The starting design is an antibody Fv set against a largely helical surface of its target, a carrier domain-containing protein from Actinomycetes. Every structure and every effect on binding described here comes from computation, not experiment.

Target sequence: MTEMIEDTIQEMTIEWATYLLDEPDVTLEDNFVDCGGHSILALRMNRLAKEQWGTEYNLAVLLESDLAAAADDLASRLAR

Starting design: VH: QITLKESGPTLVKPTQTLTLTCTVSGFSLSEKAVHWIRQPPGKALEWLGVIYAHGATEYNAAFMSRLTITKDNSKNQVVLTMNNMDPVDTATYYCARALKGTFSFDYWGQGTLVTVSS VL: DIQMTQSPSSLSASVGDRVTITCKASQDILFEVAWYQQKPGKAPKLLIYDASNRATGVPDRFSGSGYGTDFTFTISSLQPEDIATYFCQQDYSLPLTFGQGTKLEIK

A model of the two together, with the target as the first chain:
Amino acid sequence: MTEMIEDTIQEMTIEWATYLLDEPDVTLEDNFVDCGGHSILALRMNRLAKEQWGTEYNLAVLLESDLAAAADDLASRLAR
Amino acid sequence: QITLKESGPTLVKPTQTLTLTCTVSGFSLSEKAVHWIRQPPGKALEWLGVIYAHGATEYNAAFMSRLTITKDNSKNQVVLTMNNMDPVDTATYYCARALKGTFSFDYWGQGTLVTVSS
Amino acid sequence: DIQMTQSPSSLSASVGDRVTITCKASQDILFEVAWYQQKPGKAPKLLIYDASNRATGVPDRFSGSGYGTDFTFTISSLQPEDIATYFCQQDYSLPLTFGQGTKLEIK
Repeated sequence: MTEMIEDTIQEMTIEWATYLLDEPDVTLEDNFVDCGGHSILALRMNRLAKEQWGTEYNLAVLLESDLAAAADDLASRLAR
Repeated sequence: QITLKESGPTLVKPTQTLTLTCTVSGFSLSEKAVHWIRQPPGKALEWLGVIYAHGATEYNAAFMSRLTITKDNSKNQVVLTMNNMDPVDTATYYCARALKGTFSFDYWGQGTLVTVSS
Repeated sequence: DIQMTQSPSSLSASVGDRVTITCKASQDILFEVAWYQQKPGKAPKLLIYDASNRATGVPDRFSGSGYGTDFTFTISSLQPEDIATYFCQQDYSLPLTFGQGTKLEIK
């Protein structure tokens, strides 16, 4: 998978988290839950990813790690 | 203005290959998935498959042995190819785009009726 | 595959009536249901998504509710232009599946 698609996944991850959390200052270093995320919003995050890429975030990674890790995990599974 | 439009033959003989083209406008195929859905006369809609923004495809298992979806982003075209057509494949064929974050379709082409008969 | 069973198959009502159509999923699909209107010779039009959210430009008389397996679509006050076939769709998993539809006629 090209570096461009990986960057696009990160950019869309931030866009979706910003939108769903209604939080303009979300960065890849933030954790979804720490920014106000919860299981229902995580499901909506995955509907966006599934519609866009056909692949979902690993929910454990999305809830427990930073957004960079969630995006990187998605990118690695998309490349397979 | 977002639009989708199906084009191709309206009459196909049994065993022949159907090729339909969906031409899109108002959005980029590099950013949005496009789905193919058909409706046999008087029957429920049947989802056929999807091509995602990055080019991966998924097909309904009932059709996957004879179904191929491809696209050309620069031409704004998505192409459905279905081999070995049978009279039961007579239907109106639609291409459609989903509402963000769903597989609920807010934009549809007008549809094209494909009749399969001798 | 998730089966969507819709009832009734046809319905006749008067202008101003409250109309209710139901859809049952063969498994739990949370809130992931859409409702469509389709007039003869036309493509479907999305009315409701995520069980209860009205699509853009859809009049307030159209509403939806439900969670799990049992879903309801309602027209609060039927209008002459509402003559159509209405159907549900699950968007929970691929393959996407649709109800057989309810033909709505006005007396």

Numbering is sequential along each chain, and binder residues are marked VH or VL. At the outset, VL Glu32, Asp50 and Asp91 form salt bridges with target Arg47. VH Lys32 pairs with target Glu51, and VH Lys100 with target Glu15. VH Tyr52 and His54 lie against target Trp53 and its surroundings, while VH Phe103 rests on target Lys50 and Glu51. Each step is compared with the reference, meaning the best design so far.

## Step 1: VL 91

Q: Briefly, what does VL p.Asp91Trp do to binding?

A: It is predicted to impair it. In the reference, this CDR-L3 aspartate forms a salt bridge with target Arg47. Tryptophan removes the charge and adds a bulky ring, either of which could be costly, though the variant cannot be placed reliably. The starting design remains the reference.

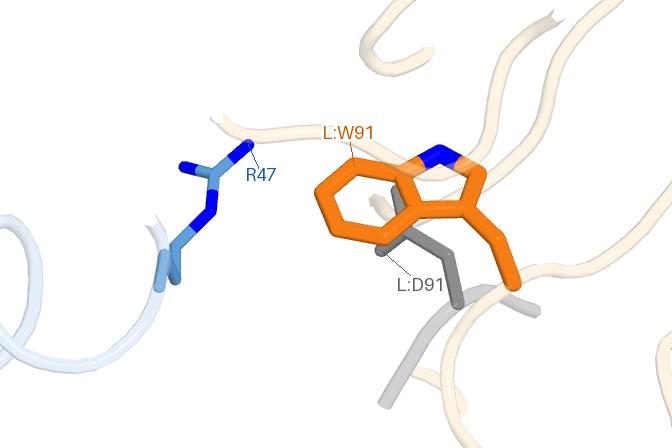
VL p.Asp91Trp beside target Arg47, with the old side chain in gray, the new one in orange and target residues in blue. Throughout, dashed lines are the polar contacts of just the one model drawn; the text counts only contacts that most of the models share.

## Step 2: VH 52

Q: How would you describe the impact of VH p.Tyr52Gln on binding?

A: Negative, the prediction suggests. The CDR-H2 tyrosine lies against target Trp53 and the loop residue Gly54. Glutamine's contacts are uncertain, but a flexible amide probably cannot replace the broad face of a ring. Tyrosine stays.

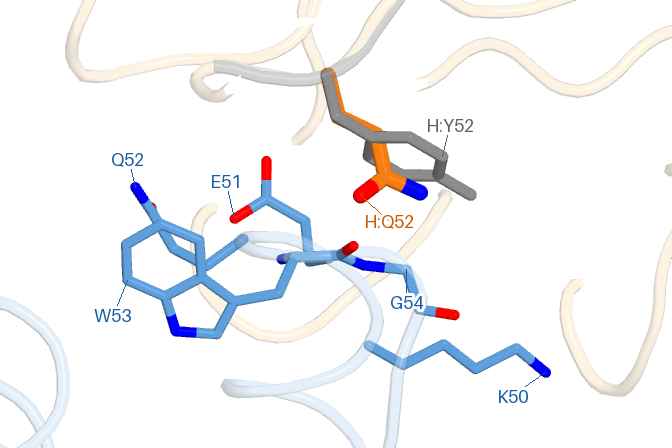
VH p.Tyr52Gln laid onto the reference pose, with target Lys50 through Gly54.

## Step 3: VH 54

Q: Relative to the reference, would VH p.His54Asn be expected to raise or lower binding?

A: It is expected to raise it. Histidine in CDR-H2 leans on target Ile5, Trp53 and Leu78. Of these, asparagine keeps only Trp53, but it also hydrogen-bonds to that residue's backbone, and its own backbone bonds to that of target Gln52.

The pose shifts as well. VH Lys32 and Ala33 settle against target Glu51, with Ala33 adding a backbone hydrogen bond. Meanwhile VH Glu31 loses its bond to target Gln52, VH Tyr52 leaves target Trp53, and VH Phe103 leaves target Lys50. The small amide may suit the exposed backbone at this helix end better than a ring does. This variant becomes the reference.

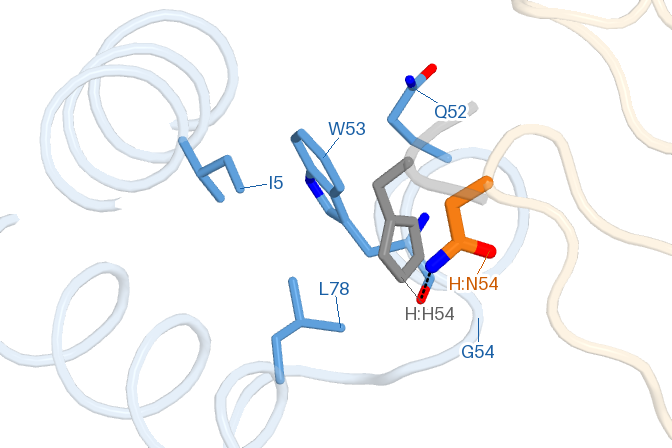
VH p.His54Asn among target Ile5, Gln52, Trp53, Gly54 and Leu78.

## Step 4: VH 53 and 103

Q: Are VH p.Ala53Val and VH p.Phe103Tyr together favourable or unfavourable for binding?

A: Favourable, as modelled. Valine keeps alanine's backbone hydrogen bond with target Glu51 and its contact with target Gln52, and now also presses against Glu51. In CDR-H3, tyrosine rests on target Arg47 just as phenylalanine does. Fuller packing by valine is a plausible reason, but the effects of the two swaps cannot be separated. Both enter the reference.

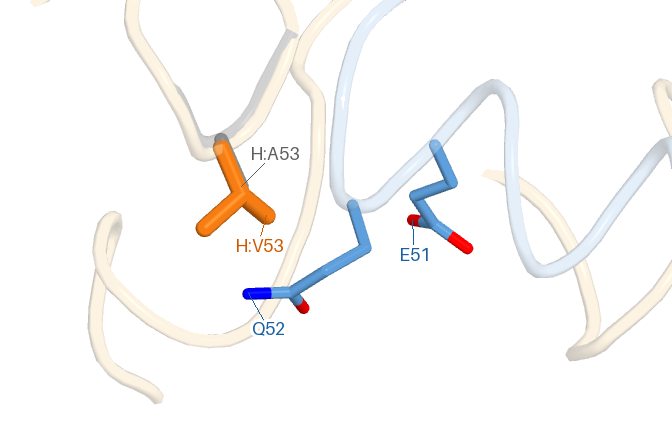
VH p.Ala53Val next to target Glu51 and Gln52.

## Step 5: VH 54 and 103

Q: What is the impact of VH p.Asn54Thr with VH p.Tyr103Val on binding strength?

A: Predicted binding strength decreases sharply. In the reference, the asparagine bonds to the backbone of target Trp53 and the tyrosine lies along target Arg47. Short, branched replacements may fail to reach these partners, but there is no dependable structure, and neither swap can be blamed alone. Both are dropped.

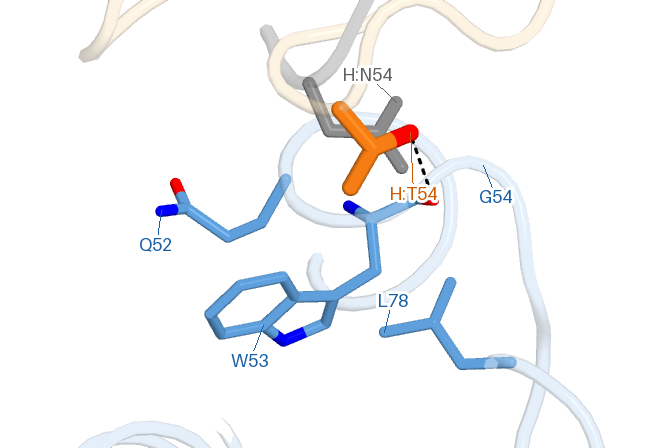
VH p.Asn54Thr with target Gln52, Trp53, Gly54 and Leu78.

## Step 6: VH 101

Q: Is VH p.Gly101Tyr a gain-of-affinity swap?

A: No, it greatly reduces predicted affinity. This CDR-H3 glycine only grazes target Arg44, Arg47 and Leu48, yet light contact need not mean spare room. The variant's position is unresolved; a ring may crowd the helix, or the loop may need glycine's flexibility. Glycine stays.

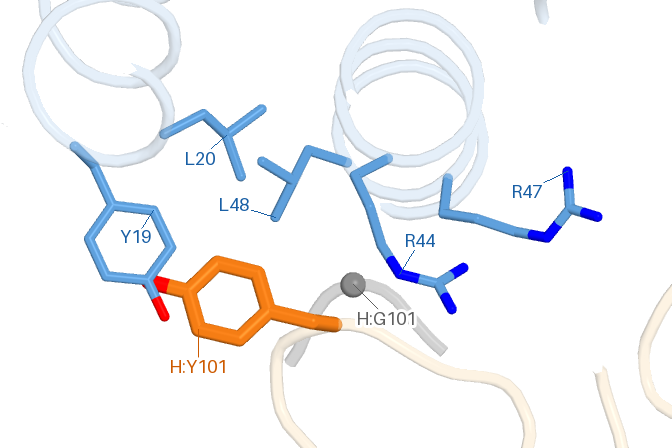
VH p.Gly101Tyr overlaid on the reference pose, near target Tyr19, Leu20, Arg44, Arg47 and Leu48.

## Step 7: VH 52

Q: In brief, how does VH p.Tyr52Asp affect binding?

A: It severely impairs computed binding. In the current reference, the tyrosine spans target Lys50, Glu51 and Gly54. Aspartate yields no trustworthy arrangement, but it would presumably give up that packing and bring a negative charge near target Glu51. The reference is unchanged.

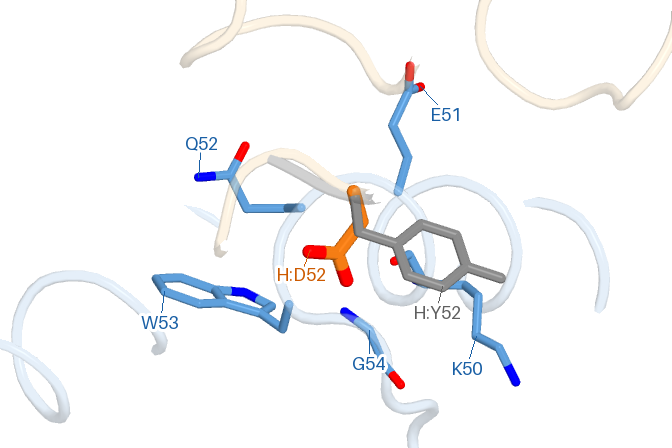
VH p.Tyr52Asp superimposed on the reference pose, with target Lys50 through Gly54.

## Step 8: VH 53

Q: How would you describe the effect of VH p.Val53Ser on binding?

A: Negative, according to the prediction. Serine preserves the backbone pairing with target Glu51 and the contact with target Gln52, and even adds a hydrogen bond to the Glu51 backbone. However, it loses valine's packing against Glu51. Nonpolar bulk seems worth more here than an extra polar bond, and valine is kept.

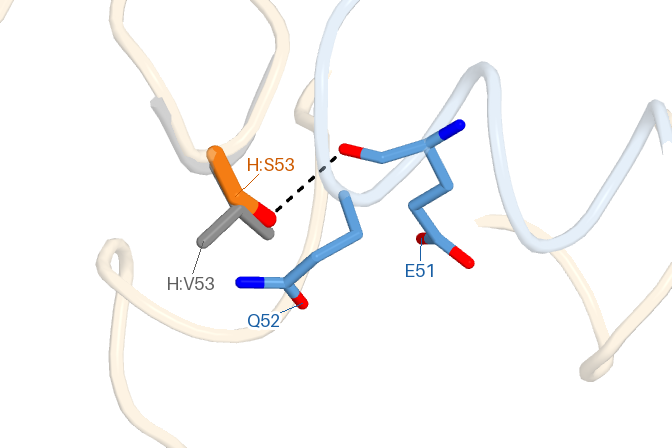
VH p.Val53Ser beside target Glu51 and Gln52.

## Step 9: VH 56

Q: Would VH p.Ala56Ser be expected to raise or lower binding relative to the reference?

A: It is expected to lower it. Alanine in CDR-H2 just brushes target Gly54, and serine makes similarly faint contact with target Trp53 and Gly54. These contacts do not explain the loss. Alanine stays.

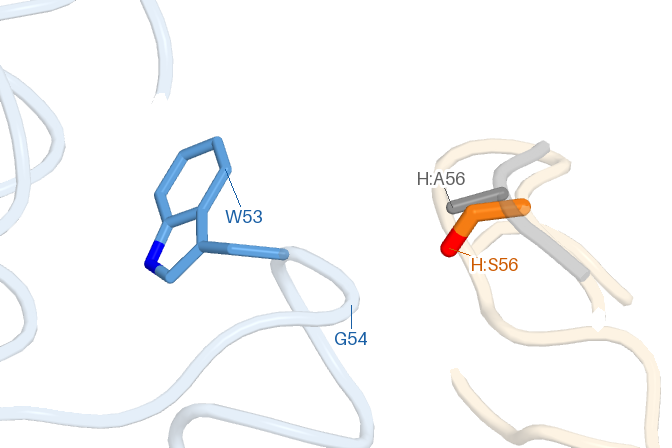
VH p.Ala56Ser near target Trp53 and Gly54.

## Step 10: VH 33

Q: Is VH p.Ala33Leu favourable or unfavourable for binding?

A: Strongly unfavourable, as computed. Leucine in CDR-H1 still touches target Glu51, but alanine's backbone hydrogen bond to it is gone. VH Lys32 loses both its salt bridge and its packing with that glutamate, and VH Lys100 parts from target Tyr19. A new backbone bond from VH Gly101 to target Glu51 evidently does not compensate. The larger side chain probably pushes the glutamate away from its partners, and the swap is dropped.

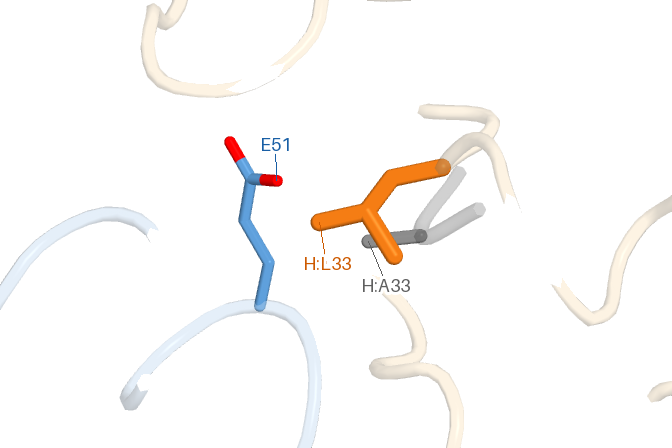
VH p.Ala33Leu against target Glu51.

## Step 11: VL 30

Q: What impact does VL p.Leu30Tyr have on binding strength?

A: Predicted binding strength is essentially unaffected. Leucine in CDR-L1 skims target Leu43, whereas tyrosine skims target Ile40, so the position appears peripheral. VL Glu32 gains a salt bridge with target Arg47, without a clear net benefit. The reference keeps leucine.

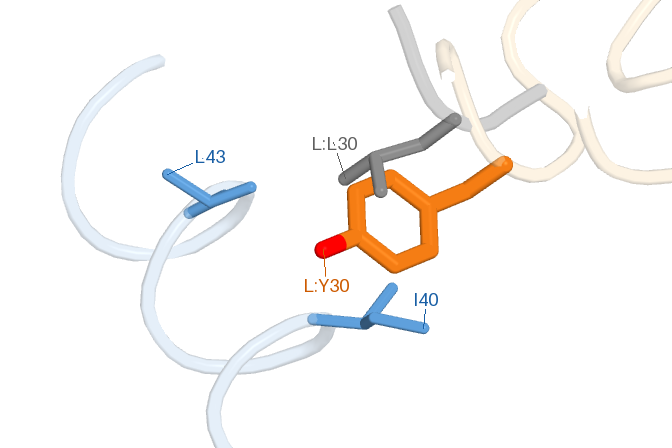
VL p.Leu30Tyr with target Ile40 and Leu43.

## Step 12: VH 101

Q: Does VH p.Gly101Asn bring a gain in affinity?

A: No, modelled affinity falls steeply. Glycine sits lightly against target Arg44, Arg47 and Leu48, and the asparagine variant finds no convincing fit. Since a modest polar side chain fares badly too, the trouble with tyrosine probably goes beyond its ring, pointing to tight space or backbone shape. Glycine is retained.

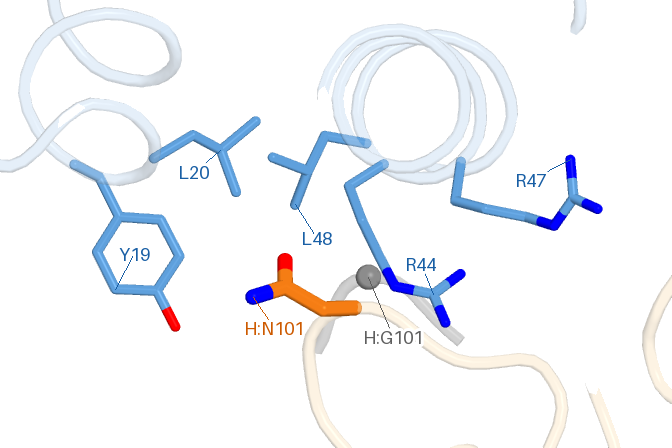
VH p.Gly101Asn laid onto the reference pose, near target Tyr19, Leu20, Arg44, Arg47 and Leu48.

## Step 13: VH 52

Q: Briefly, what does VH p.Tyr52Arg mean for binding?

A: It is predicted to impair it badly. Arginine could in principle pair with target Glu51, but the tyrosine it replaces also lies against target Lys50 and Gly54. The new contacts are uncertain. With both charges faring poorly, the ring's shape looks more important than charge pairing. Tyrosine remains.

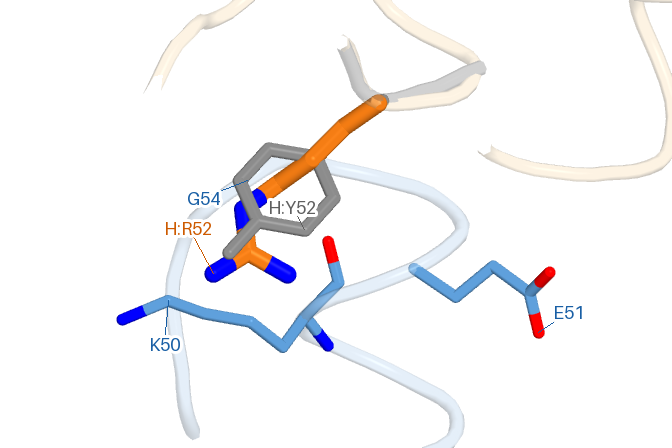
VH p.Tyr52Arg overlaid on the reference pose, with target Lys50, Glu51 and Gly54.

## Step 14: VH 32 and VL 32

Q: How would you describe the joint impact of VH p.Lys32Glu and VL p.Glu32Met?

A: Negative for predicted binding. The VH swap replaces a salt bridge to target Glu51 with a like charge close by. The VL swap trades a salt bridge to target Arg44 for nonpolar contact with target Leu43. Elsewhere, VL Asp91 picks up target Arg44, and VH Lys100 loses target Tyr19. Charge repulsion is a likely contributor, though neither swap is tested alone. Neither is kept.

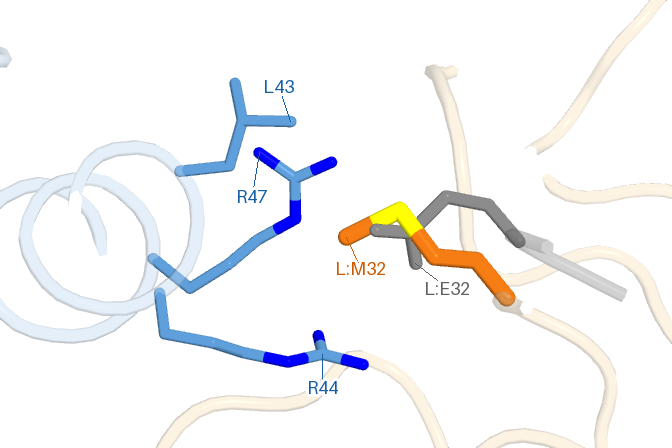
VL p.Glu32Met among target Leu43, Arg44 and Arg47.

## Step 15: VL 31

Q: Against the reference, would VL p.Phe31Ile be expected to raise or lower binding?

A: It is expected to raise it. Both side chains rest on target Ile40, but with isoleucine in CDR-L1, VL Glu32 and Tyr92 also come against target Leu43. The smaller hydrophobic residue may let the VL loops sit closer to the helix. The swap joins the reference.

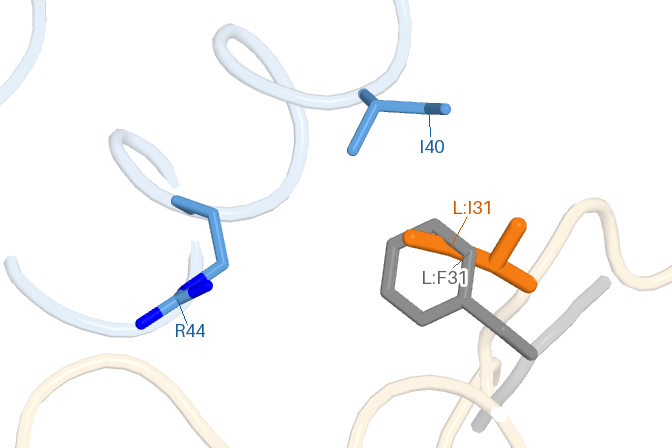
VL p.Phe31Ile beside target Ile40 and Arg44.

## Step 16: VH 52 and 103

Q: Is combining VH p.Tyr52Val with VH p.Tyr103Arg favourable or unfavourable for binding?

A: Highly unfavourable, by prediction. In the reference, VH Tyr52 covers target Lys50, Glu51 and Gly54, and VH Tyr103 lies on target Arg47. The variant cannot be positioned with confidence. Valine may be too short, and arginine may repel target Arg47, but their shares of the loss are unknown. Both are dropped.

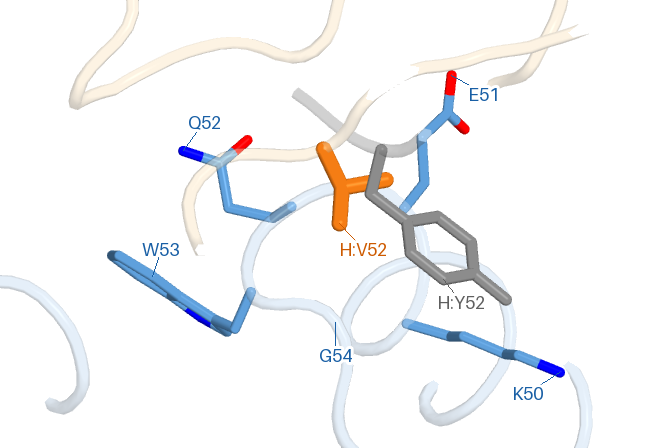
VH p.Tyr52Val with target Lys50 through Gly54.

## The resulting design

The best design carries VH p.Ala53Val, p.His54Asn and p.Phe103Tyr, together with VL p.Phe31Ile. Its predicted binding is far better than that of the starting design, and its interface is modelled with moderate confidence.

Final design: VH: QITLKESGPTLVKPTQTLTLTCTVSGFSLSEKAVHWIRQPPGKALEWLGVIYVNGATEYNAAFMSRLTITKDNSKNQVVLTMNNMDPVDTATYYCARALKGTYSFDYWGQGTLVTVSS VL: DIQMTQSPSSLSASVGDRVTITCKASQDILIEVAWYQQKPGKAPKLLIYDASNRATGVPDRFSGSGYGTDFTFTISSLQPEDIATYFCQQDYSLPLTFGQGTKLEIK

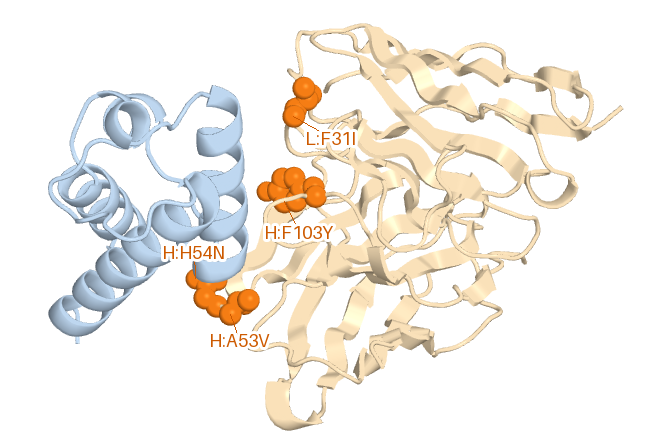
The whole final complex, with the target in pale blue, the binder in pale orange and side chains that differ from the start as orange spheres.

## What this target wants

The predictions favour a close fit around target Glu51 and the helix end running to Gly54. That means a positive charge at VH 32, a small residue at VH 33, tyrosine at VH 52, a compact nonpolar side chain at VH 53 and, at VH 54, an asparagine that bonds to the target backbone. Nearby, VH Glu58 pairs with target Lys50. In CDR-H3, they favour glycine at VH 101 and an aromatic ring at VH 103 against target Arg47, while VH Lys100 lies on target Tyr19 and Leu48.

In VL, the favoured design sets Ile31 on target Ile40, and Glu32 and Tyr92 on target Leu43. VL Asp50 supplies a negative charge for target Arg44, and the backbone of VL Asp91 and Tyr92 bonds to target Arg47.

The predictions argue against bulk at VH 33, VH 101 or VL 91, polar or charged replacements for the VH 52 ring, and serine at VH 53 or 56. Less certainly, because the evidence comes from paired swaps, they also disfavour removing the VH 103 ring or placing like charges beside target Glu51 and Arg47.